Mutational analysis of a nanobody designed against a Brumimicrobium oceani sorting domain protein

The starting design was a nanobody (VHH) modelled against one face of the secretion system C-terminal sorting domain-containing protein from Brumimicrobium oceani. All structures and binding effects described here came from computation, not from experiment. Residues are numbered sequentially along each chain, not by an antibody numbering scheme.

Target sequence: MNEDLQIKLIPNPNSGNFIFEINQANPKGSLYVYGVDGKLYYEQFVNQTQTRLDISLRNDLYLAVYKTHTEMQTTKLIIN

Starting nanobody sequence: EVQLVESGGGLVQAGGSLRLSCVASGITLTTGMHAWYRQPPGNERDWVATIFDDDTLYADSVKGRFTVSRDNAKNTLYLQMNSLEPEDTATYYCWDLPHEIWGQGTLVTVSS

Co-folded model of the target and the binder:
Amino acid sequence: MNEDLQIKLIPNPNSGNFIFEINQANPKGSLYVYGVDGKLYYEQFVNQTQTRLDISLRNDLYLAVYKTHTEMQTTKLIIN
Amino acid sequence: EVQLVESGGGLVQAGGSLRLSCVASGITLTTGMHAWYRQPPGNERDWVATIFDDDTLYADSVKGRFTVSRDNAKNTLYLQMNSLEPEDTATYYCWDLPHEIWGQGTLVTVSS
Repeated sequence: MNEDLQIKLIPNPNSGNFIFEINQANPKGSLYVYGVDGKLYYEQFVNQTQTRLDISLRNDLYLAVYKTHTEMQTTKLIIN
Repeated sequence: EVQLVESGGGLVQAGGSLRLSCVASGITLTTGMHAWYRQPPGNERDWVATIFDDDTLYADSVKGRFTVSRDNAKNTLYLQMNSLEPEDTATYYCWDLPHEIWGQGTLVTVSS
């Protein structure tokens, strides 16, 4: 399917309730959510291609970072 | 290795302007979230401004006076600081959040 790690947040924007999707089989990594101020607001181990999340954060723009031992990918998370 | 190098700091009179630069090596600044922070003498490091793709965001204390931008061809992040006040005196740091990397800092001193 794809040669590069890709991540999606479904839907985005959202209310803090969304699906985190990873385009690779058997993911083993961690999702980090940072504010625009650089502060870490959420962290979760992720081992599924789709993970439902319900994060209680203020309406704002965040950076979602997915890291494995060897790879890293980022995307915006917009909570409104 | 991944490295961020800030420059452009110095002594400036209140009301003046400076442009800070942050040159990256080992990573590309074309995407992702990159930020400027500052640490006033004897105080904690404070967030100043962020660029995230096409979005720019600013702390209330600098909004309207500071502008963050980047030059992808030079792999460089800029902070244009106008209408400087003594309260802006600090060491300014460039931050690449996805890699959690700080630069060494560049000192800005604003005299009244």

The nanobody lay across several target strands and the loop from Gly35 to Gly38. Its Tyr37, Trp47 and Thr50 hydrogen-bonded to the backbone of that loop, while its Met33 and Leu57 rested against target Val36. In CDR2, Phe52 covered target Leu61, Leu63 and Lys76, Asp53 touched Lys76, and Asp55 formed a salt bridge with it. In CDR3, Leu97, Pro98 and His99 spread over target Tyr34, Gly38, Leu63, Met72 and Thr74, and Glu100 made polar contacts with target Tyr34 and Lys67.

All mutations were in the nanobody. Each variant was built from and compared with the best design so far, termed the reference.

Variant 1. T30S removed a methyl group from Thr30, a CDR1 residue with no persistent target contact. Relative to the reference, it was predicted to bind about the same and was not retained. Ser30 also stayed clear of the target, as might be expected of a conservative change outside the interface.

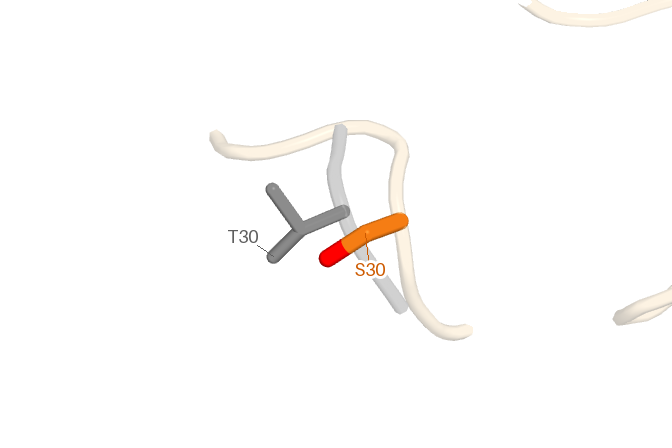
Close-up of T30S, with the old side chain gray and the new one orange; target residues, blue in these views, are too distant to appear here. These views use one predicted model apiece and draw its polar contacts as dashes; the text goes by what most predictions agree on, which may be fewer bonds.

Variant 2. F52L+D53E+L97E altered Phe52, which lay over target Leu61, Leu63 and Lys76; Asp53, which touched Lys76; and Leu97, which met target Tyr34, Gly38 and Leu63. The variant was predicted to be a poorer binder than the reference and was discarded. No reliable binding pose emerged. A carboxylate at 97 may have been costly on a largely nonpolar patch, as may the loss of the ring at 52, but these effects were not separated.

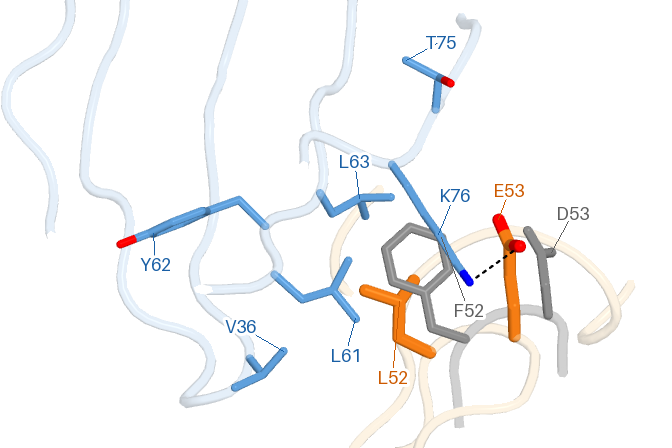
Close-up of F52L+D53E with target Val36, Leu61, Tyr62, Leu63, Thr75 and Lys76.

Variant 3. F52I+L57V placed smaller, β-branched side chains in CDR2, where Phe52 had contacted target Leu61, Leu63 and Lys76 and Leu57 had contacted Val36. The pair appeared to boost predicted binding and became the reference. Ile52 kept Leu63 and Lys76, and Val57 kept Val36. Nanobody Asp55 now reached target Leu61, while Pro98 lost Leu63. Reduced bulk may have let CDR2 settle more comfortably against the strands, although neither mutation could be credited individually.

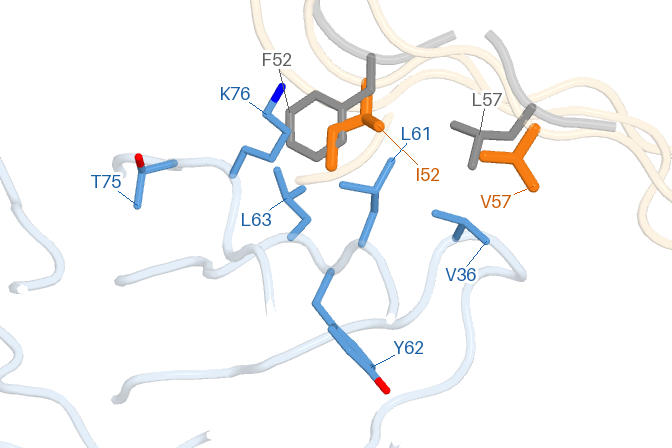
Close-up of F52I+L57V with target Val36, Leu61, Tyr62, Leu63, Thr75 and Lys76.

Variant 4. D53E added a methylene to Asp53, which in this reference formed a salt bridge with target Lys76. The predicted effect was favorable, and the mutation was carried forward. Glu53 preserved the salt bridge and also lay against the lysine, and the backbone of nanobody Gly32 gained a hydrogen bond to target Thr74. The longer side chain probably allowed charge pairing and close packing at the same time.

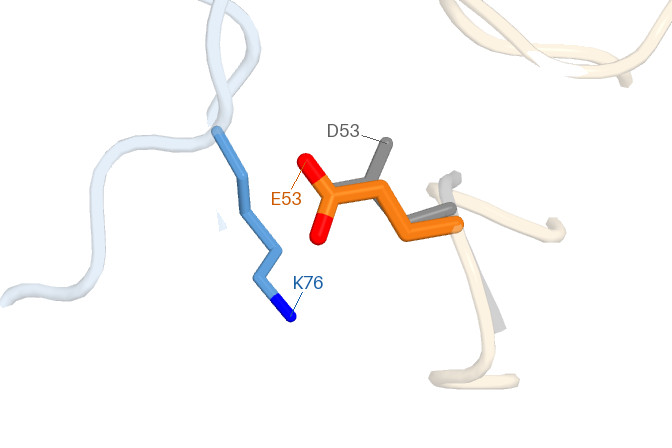
Close-up of D53E with target Lys76.

Variant 5. D55K reversed the charge of Asp55, which touched target Leu61 and formed a salt bridge with Lys76. Relative to the reference, it was predicted to bind far worse and was rejected. Lys55 still touched Leu61, as nanobody Ile52 now did, but the salt bridge was gone. Placing a positive charge beside target Lys76 probably introduced repulsion where there had been attraction.

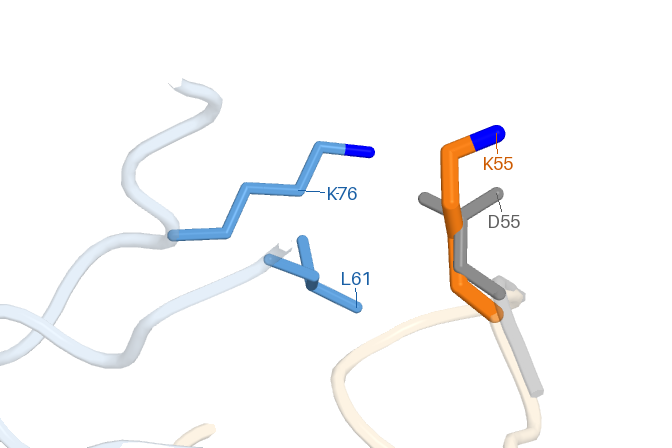
Close-up of D55K with target Leu61 and Lys76.

Variant 6. E53V+L97R replaced Glu53, the packing and salt-bridge partner of target Lys76, and Leu97, which rested on target Tyr34 and Leu63. The models made this a much poorer binder than the reference, and it was dropped. Val53 only grazed Lys76, and the hydrogen bond from nanobody Gly32 to target Thr74 disappeared. Arg97 kept the leucine's contacts and added a hydrogen bond to the backbone of target Gly38. That gain was presumably outweighed by the weaker hold on Lys76, the partial burial of a charge at 97, or both.

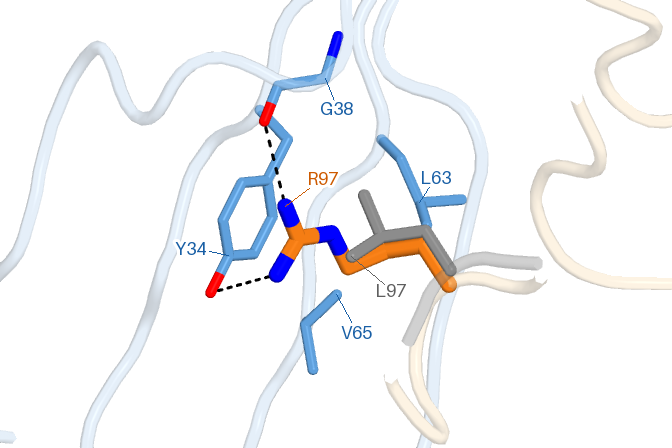
Close-up of L97R with target Tyr34, Gly38, Leu63 and Val65.

Variant 7. D55M+P98L+H99K changed Asp55, which touched target Leu61 and paired with Lys76; Pro98, which sat on target Val65, Met72 and Thr74; and His99, which touched Met72. In the calculations the combination appeared to strengthen binding, and it became the reference. Met55 gave up the salt bridge but stretched across Leu61, Lys76 and Ile78. Leu98 kept the proline's partners, and Lys99 made no lasting contact. Nanobody Ile52 gained target Leu61 and Tyr62, and Glu53 hydrogen-bonded to the Lys76 backbone, while Met33 and Leu97 lost target Leu63. Broader nonpolar coverage was a plausible explanation, though no single mutation was isolated. The salt bridge at 55 was evidently dispensable, suggesting that D55K had suffered chiefly from its positive charge.

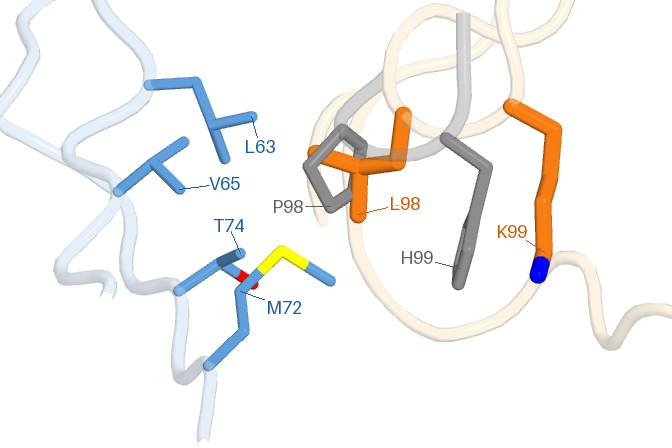
Close-up of P98L+H99K with target Leu63, Val65, Met72 and Thr74.

Variant 8. L98Q put an amide in place of Leu98, which covered target Val65, Met72 and Thr74. The computed effect was strongly unfavorable, and Leu98 was kept. The variant could not be placed on the target with confidence. Because glutamine is similar to leucine in size, polarity was the likely cause: valine and methionine side chains offer an amide little in return for the water it sheds.

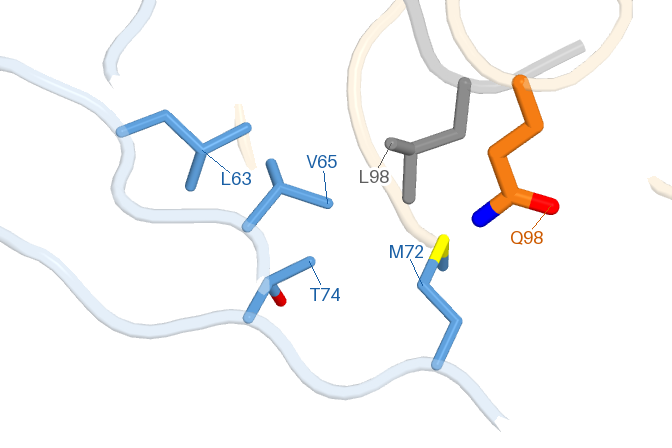
Close-up of L98Q with target Leu63, Val65, Met72 and Thr74.

Variant 9. T50P+E53F+L98I altered Thr50 and Glu53, which touched target Val36 and Lys76, respectively, and hydrogen-bonded to their backbones, together with Leu98 on target Val65, Met72 and Thr74. Relative to the reference, the variant was expected to bind worse and was set aside. Pro50 touched Val36 without the hydrogen bond, and Phe53 left Lys76 for target Leu63, Thr74 and Thr75. Ile98 lost Thr74, and nanobody Met33 lost target Gly35. The new aromatic contacts apparently failed to repay these combined losses.

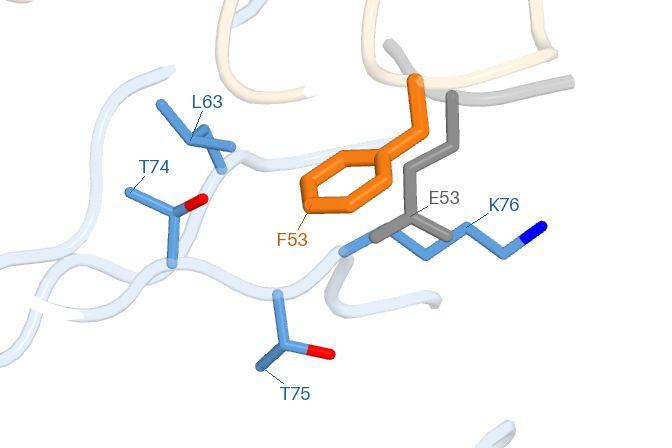
Close-up of E53F with target Leu63, Thr74, Thr75 and Lys76.

Variant 10. I52R+L97F+L98F enlarged Ile52, which contacted target Leu61, Tyr62, Leu63 and Lys76; Leu97, on target Tyr34 and Gly38; and Leu98, on Val65, Met72 and Thr74. It was predicted to be a far poorer binder than the reference and was not adopted. The modelling gave no dependable complex. Arg52 would have brought a positive charge among leucines and near Lys76, and the phenylalanines may have crowded CDR3, but the cause remained unresolved.

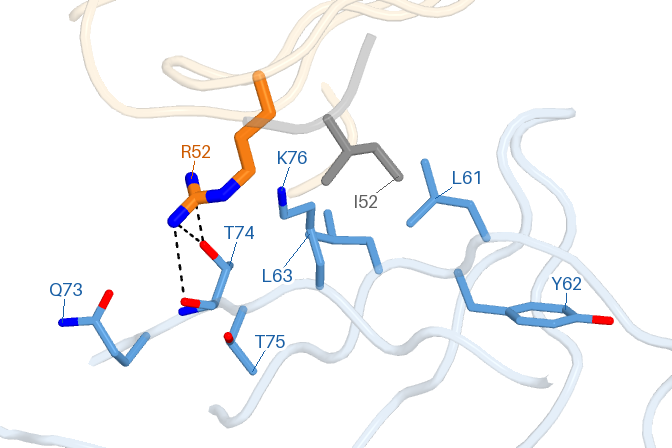
Close-up of I52R with target Leu61, Tyr62, Leu63, Gln73, Thr74, Thr75 and Lys76.

Variant 11. G32V+E53G+L97S changed CDR1 Gly32, which lightly brushed target Leu63 and Thr74; Glu53, which held Lys76; and Leu97, which lay on Tyr34 and Gly38. The set appeared to compromise predicted binding severely and was rejected. No well-defined pose was found. Trimming positions 53 and 97 would have removed contacts from both CDR2 and CDR3, and valine may have needed room that was unavailable at 32.

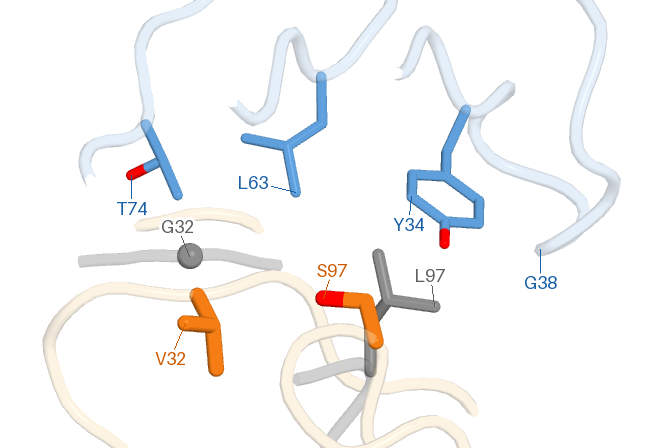
Close-up of G32V+L97S with target Tyr34, Gly38, Leu63 and Thr74.

Variant 12. G32D+I52L added a carboxylate at Gly32, at the fringe of target Leu63 and Thr74, and shifted the branch point of Ile52, which met Leu61, Tyr62, Leu63 and Lys76. The predicted effect was highly unfavorable, and the reference was unchanged. Asp32 found no stable partner, and Leu52 retained only Leu63 and Lys76. Nanobody Glu53 lost its hydrogen bond to the Lys76 backbone, Met55 lost target Ile78, and Met33 exchanged target Gly35 for Leu63. This pattern suggested a displacement of CDR2, which either mutation might have caused.

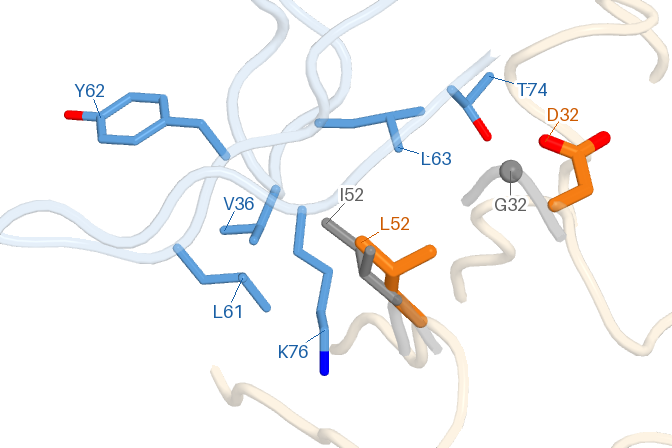
Close-up of G32D+I52L with target Val36, Leu61, Tyr62, Leu63, Thr74 and Lys76.

Variant 13. M33L+E53T+V57W replaced Met33, on target Gly35 and Val36; Glu53, on Lys76; and Val57, on Val36 and Leu61. Relative to the reference, modelled binding was far worse, and the variant was discarded. Its position on the target was too uncertain to assign contacts. Tryptophan may have been too large for the space beside Val36, and threonine too short to engage Lys76 as glutamate did, but neither idea was tested alone.

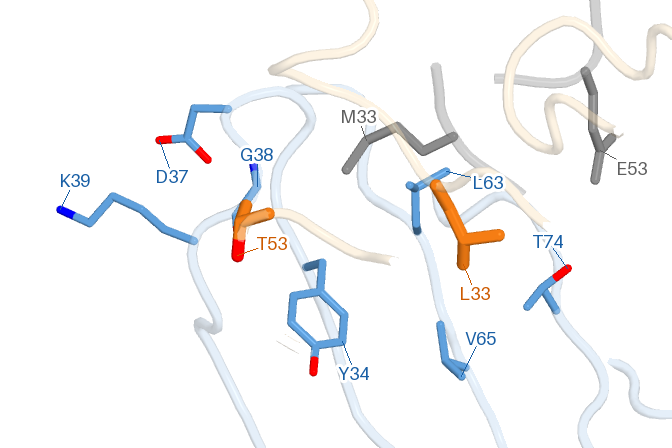
Close-up of M33L+E53T with target Tyr34, Asp37, Gly38, Lys39, Leu63, Val65 and Thr74.

Variant 14. T50I exchanged the hydroxyl of Thr50 for an ethyl group, at a residue that both touched target Val36 and hydrogen-bonded to its backbone. The variant was predicted to be a much weaker binder than the reference, so Thr50 stayed. Ile50 touched Val36 but could not supply the hydrogen bond. Nanobody Tyr37 also lost its hydrogen bond to the target Asp37 backbone, Trp47 its packing against Val36, and Met33 its contact with Gly35. The missing hydroxyl and extra bulk probably unseated the target loop together. Pro50 had lacked the same bond in variant 9, where the penalty was milder.

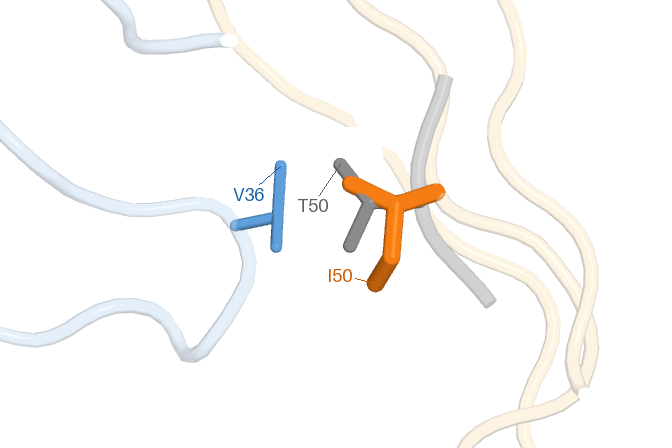
Close-up of T50I with target Val36.

Variant 15. D54E+W95S+L97Y altered Asp54, which in this reference formed a salt bridge with target Lys76; Trp95, which lay against target Gly38; and Leu97, on Tyr34 and Gly38. These mutations appeared to impair computed binding greatly and were not kept. No trustworthy pose resulted. Removing the indole at 95 while enlarging 97 may have spoiled the fit around Gly38, where the absence of a side chain permits close approach, although D54E could also have contributed.

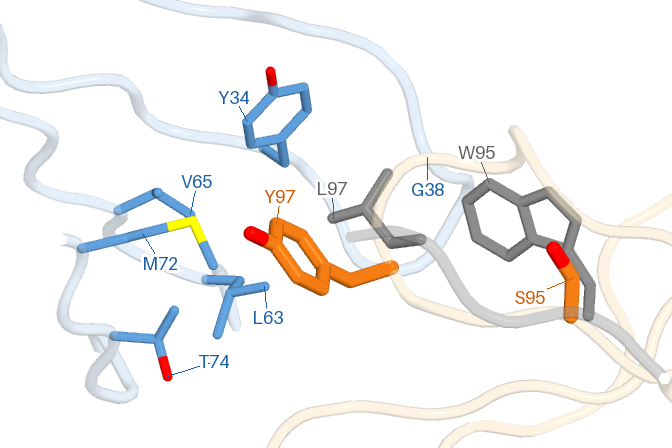
Close-up of W95S+L97Y with target Tyr34, Gly38, Leu63, Val65, Met72 and Thr74.

Variant 16. I52L alone replaced Ile52, in contact with target Leu61, Tyr62, Leu63 and Lys76, with its isomer. The predicted effect was markedly unfavorable, and Ile52 was retained. Leu52 lost Tyr62, nanobody Glu53 lost both its hydrogen bond and its packing with Lys76, and Met55 lost target Ile78, while Met33 gained target Leu63. Much of this echoed variant 12, so G32D was not needed to explain that result. With size and hydrophobicity nearly unchanged, the β-branched shape of isoleucine seemed to be what positioned its CDR2 neighbors.

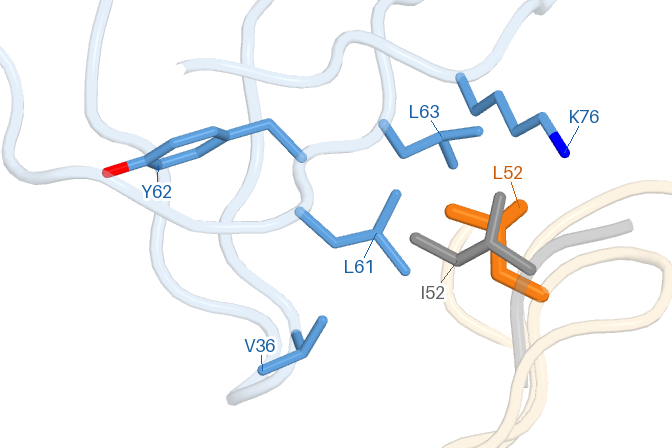
Close-up of I52L with target Val36, Leu61, Tyr62, Leu63 and Lys76.

Variant 17. T30S+T31I+T56L replaced Thr30 and Thr31 in CDR1 and Thr56 in CDR2, none of which touched the target consistently. Relative to the reference, predicted binding was about the same, and the mutations were not carried forward. Ile31 just reached target Thr74, while Ser30 and Leu56 remained out of contact. The added hydrophobic groups presumably had too little target surface nearby to matter.

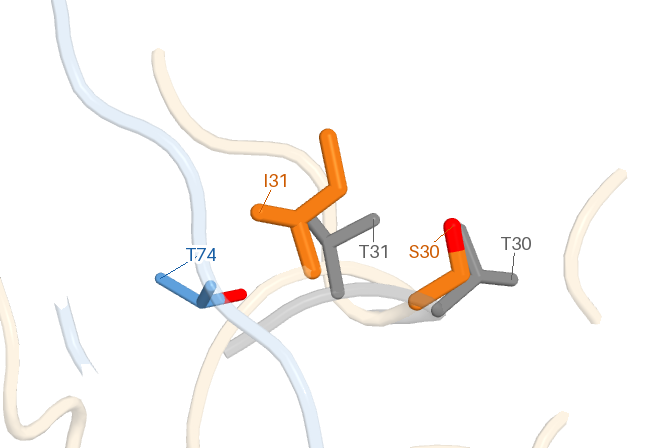
Close-up of T30S+T31I with target Thr74.

The best design overall was variant 7, which carried F52I+D53E+D55M+L57V+P98L+H99K. It was predicted to bind far better than the starting design, and its interface was modelled with moderate confidence.

Final nanobody sequence: EVQLVESGGGLVQAGGSLRLSCVASGITLTTGMHAWYRQPPGNERDWVATIIEDMTVYADSVKGRFTVSRDNAKNTLYLQMNSLEPEDTATYYCWDLLKEIWGQGTLVTVSS

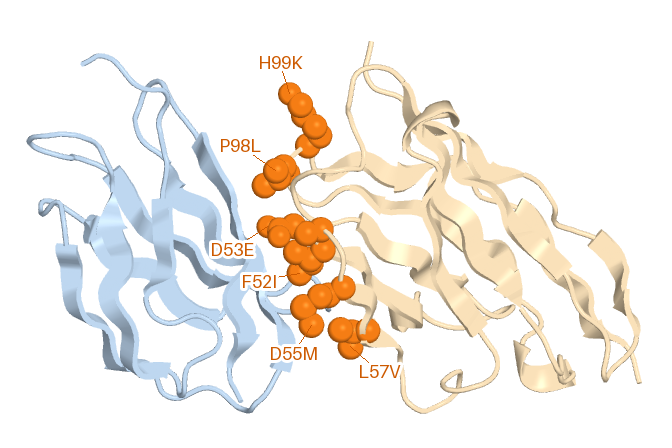
The final complex, with the target pale blue, the nanobody pale orange and the side chains that differ from the start shown as orange spheres.

The predictions favored a binder that held three parts of this target. At the Gly35 to Gly38 loop, they favored backbone hydrogen bonds from nanobody Tyr37, Trp47 and Thr50, with a small hydroxyl-bearing residue at 50. Nanobody Met33, Val57, Trp95 and Leu97 supplied nonpolar cover around the loop, although their individual contributions were not isolated. Over target Leu61, Leu63, Lys76 and Ile78, the preferred arrangement was β-branched Ile52 and flexible, nonpolar Met55, with acidic Glu53 and Asp54 engaging the lysine. On target Val65, Met72 and Thr74, an aliphatic side chain was favored, with Leu98 in the best design.

The clearest changes to avoid, each predicted to be costly on its own, were a positive charge at 55, a polar amide at 98, isoleucine at 50 and leucine at 52. Every variant that replaced Glu53 or Leu97 also fared worse in the models, though always alongside other mutations. Positions 30, 31 and 56 tolerated the substitutions tried but offered no predicted gain.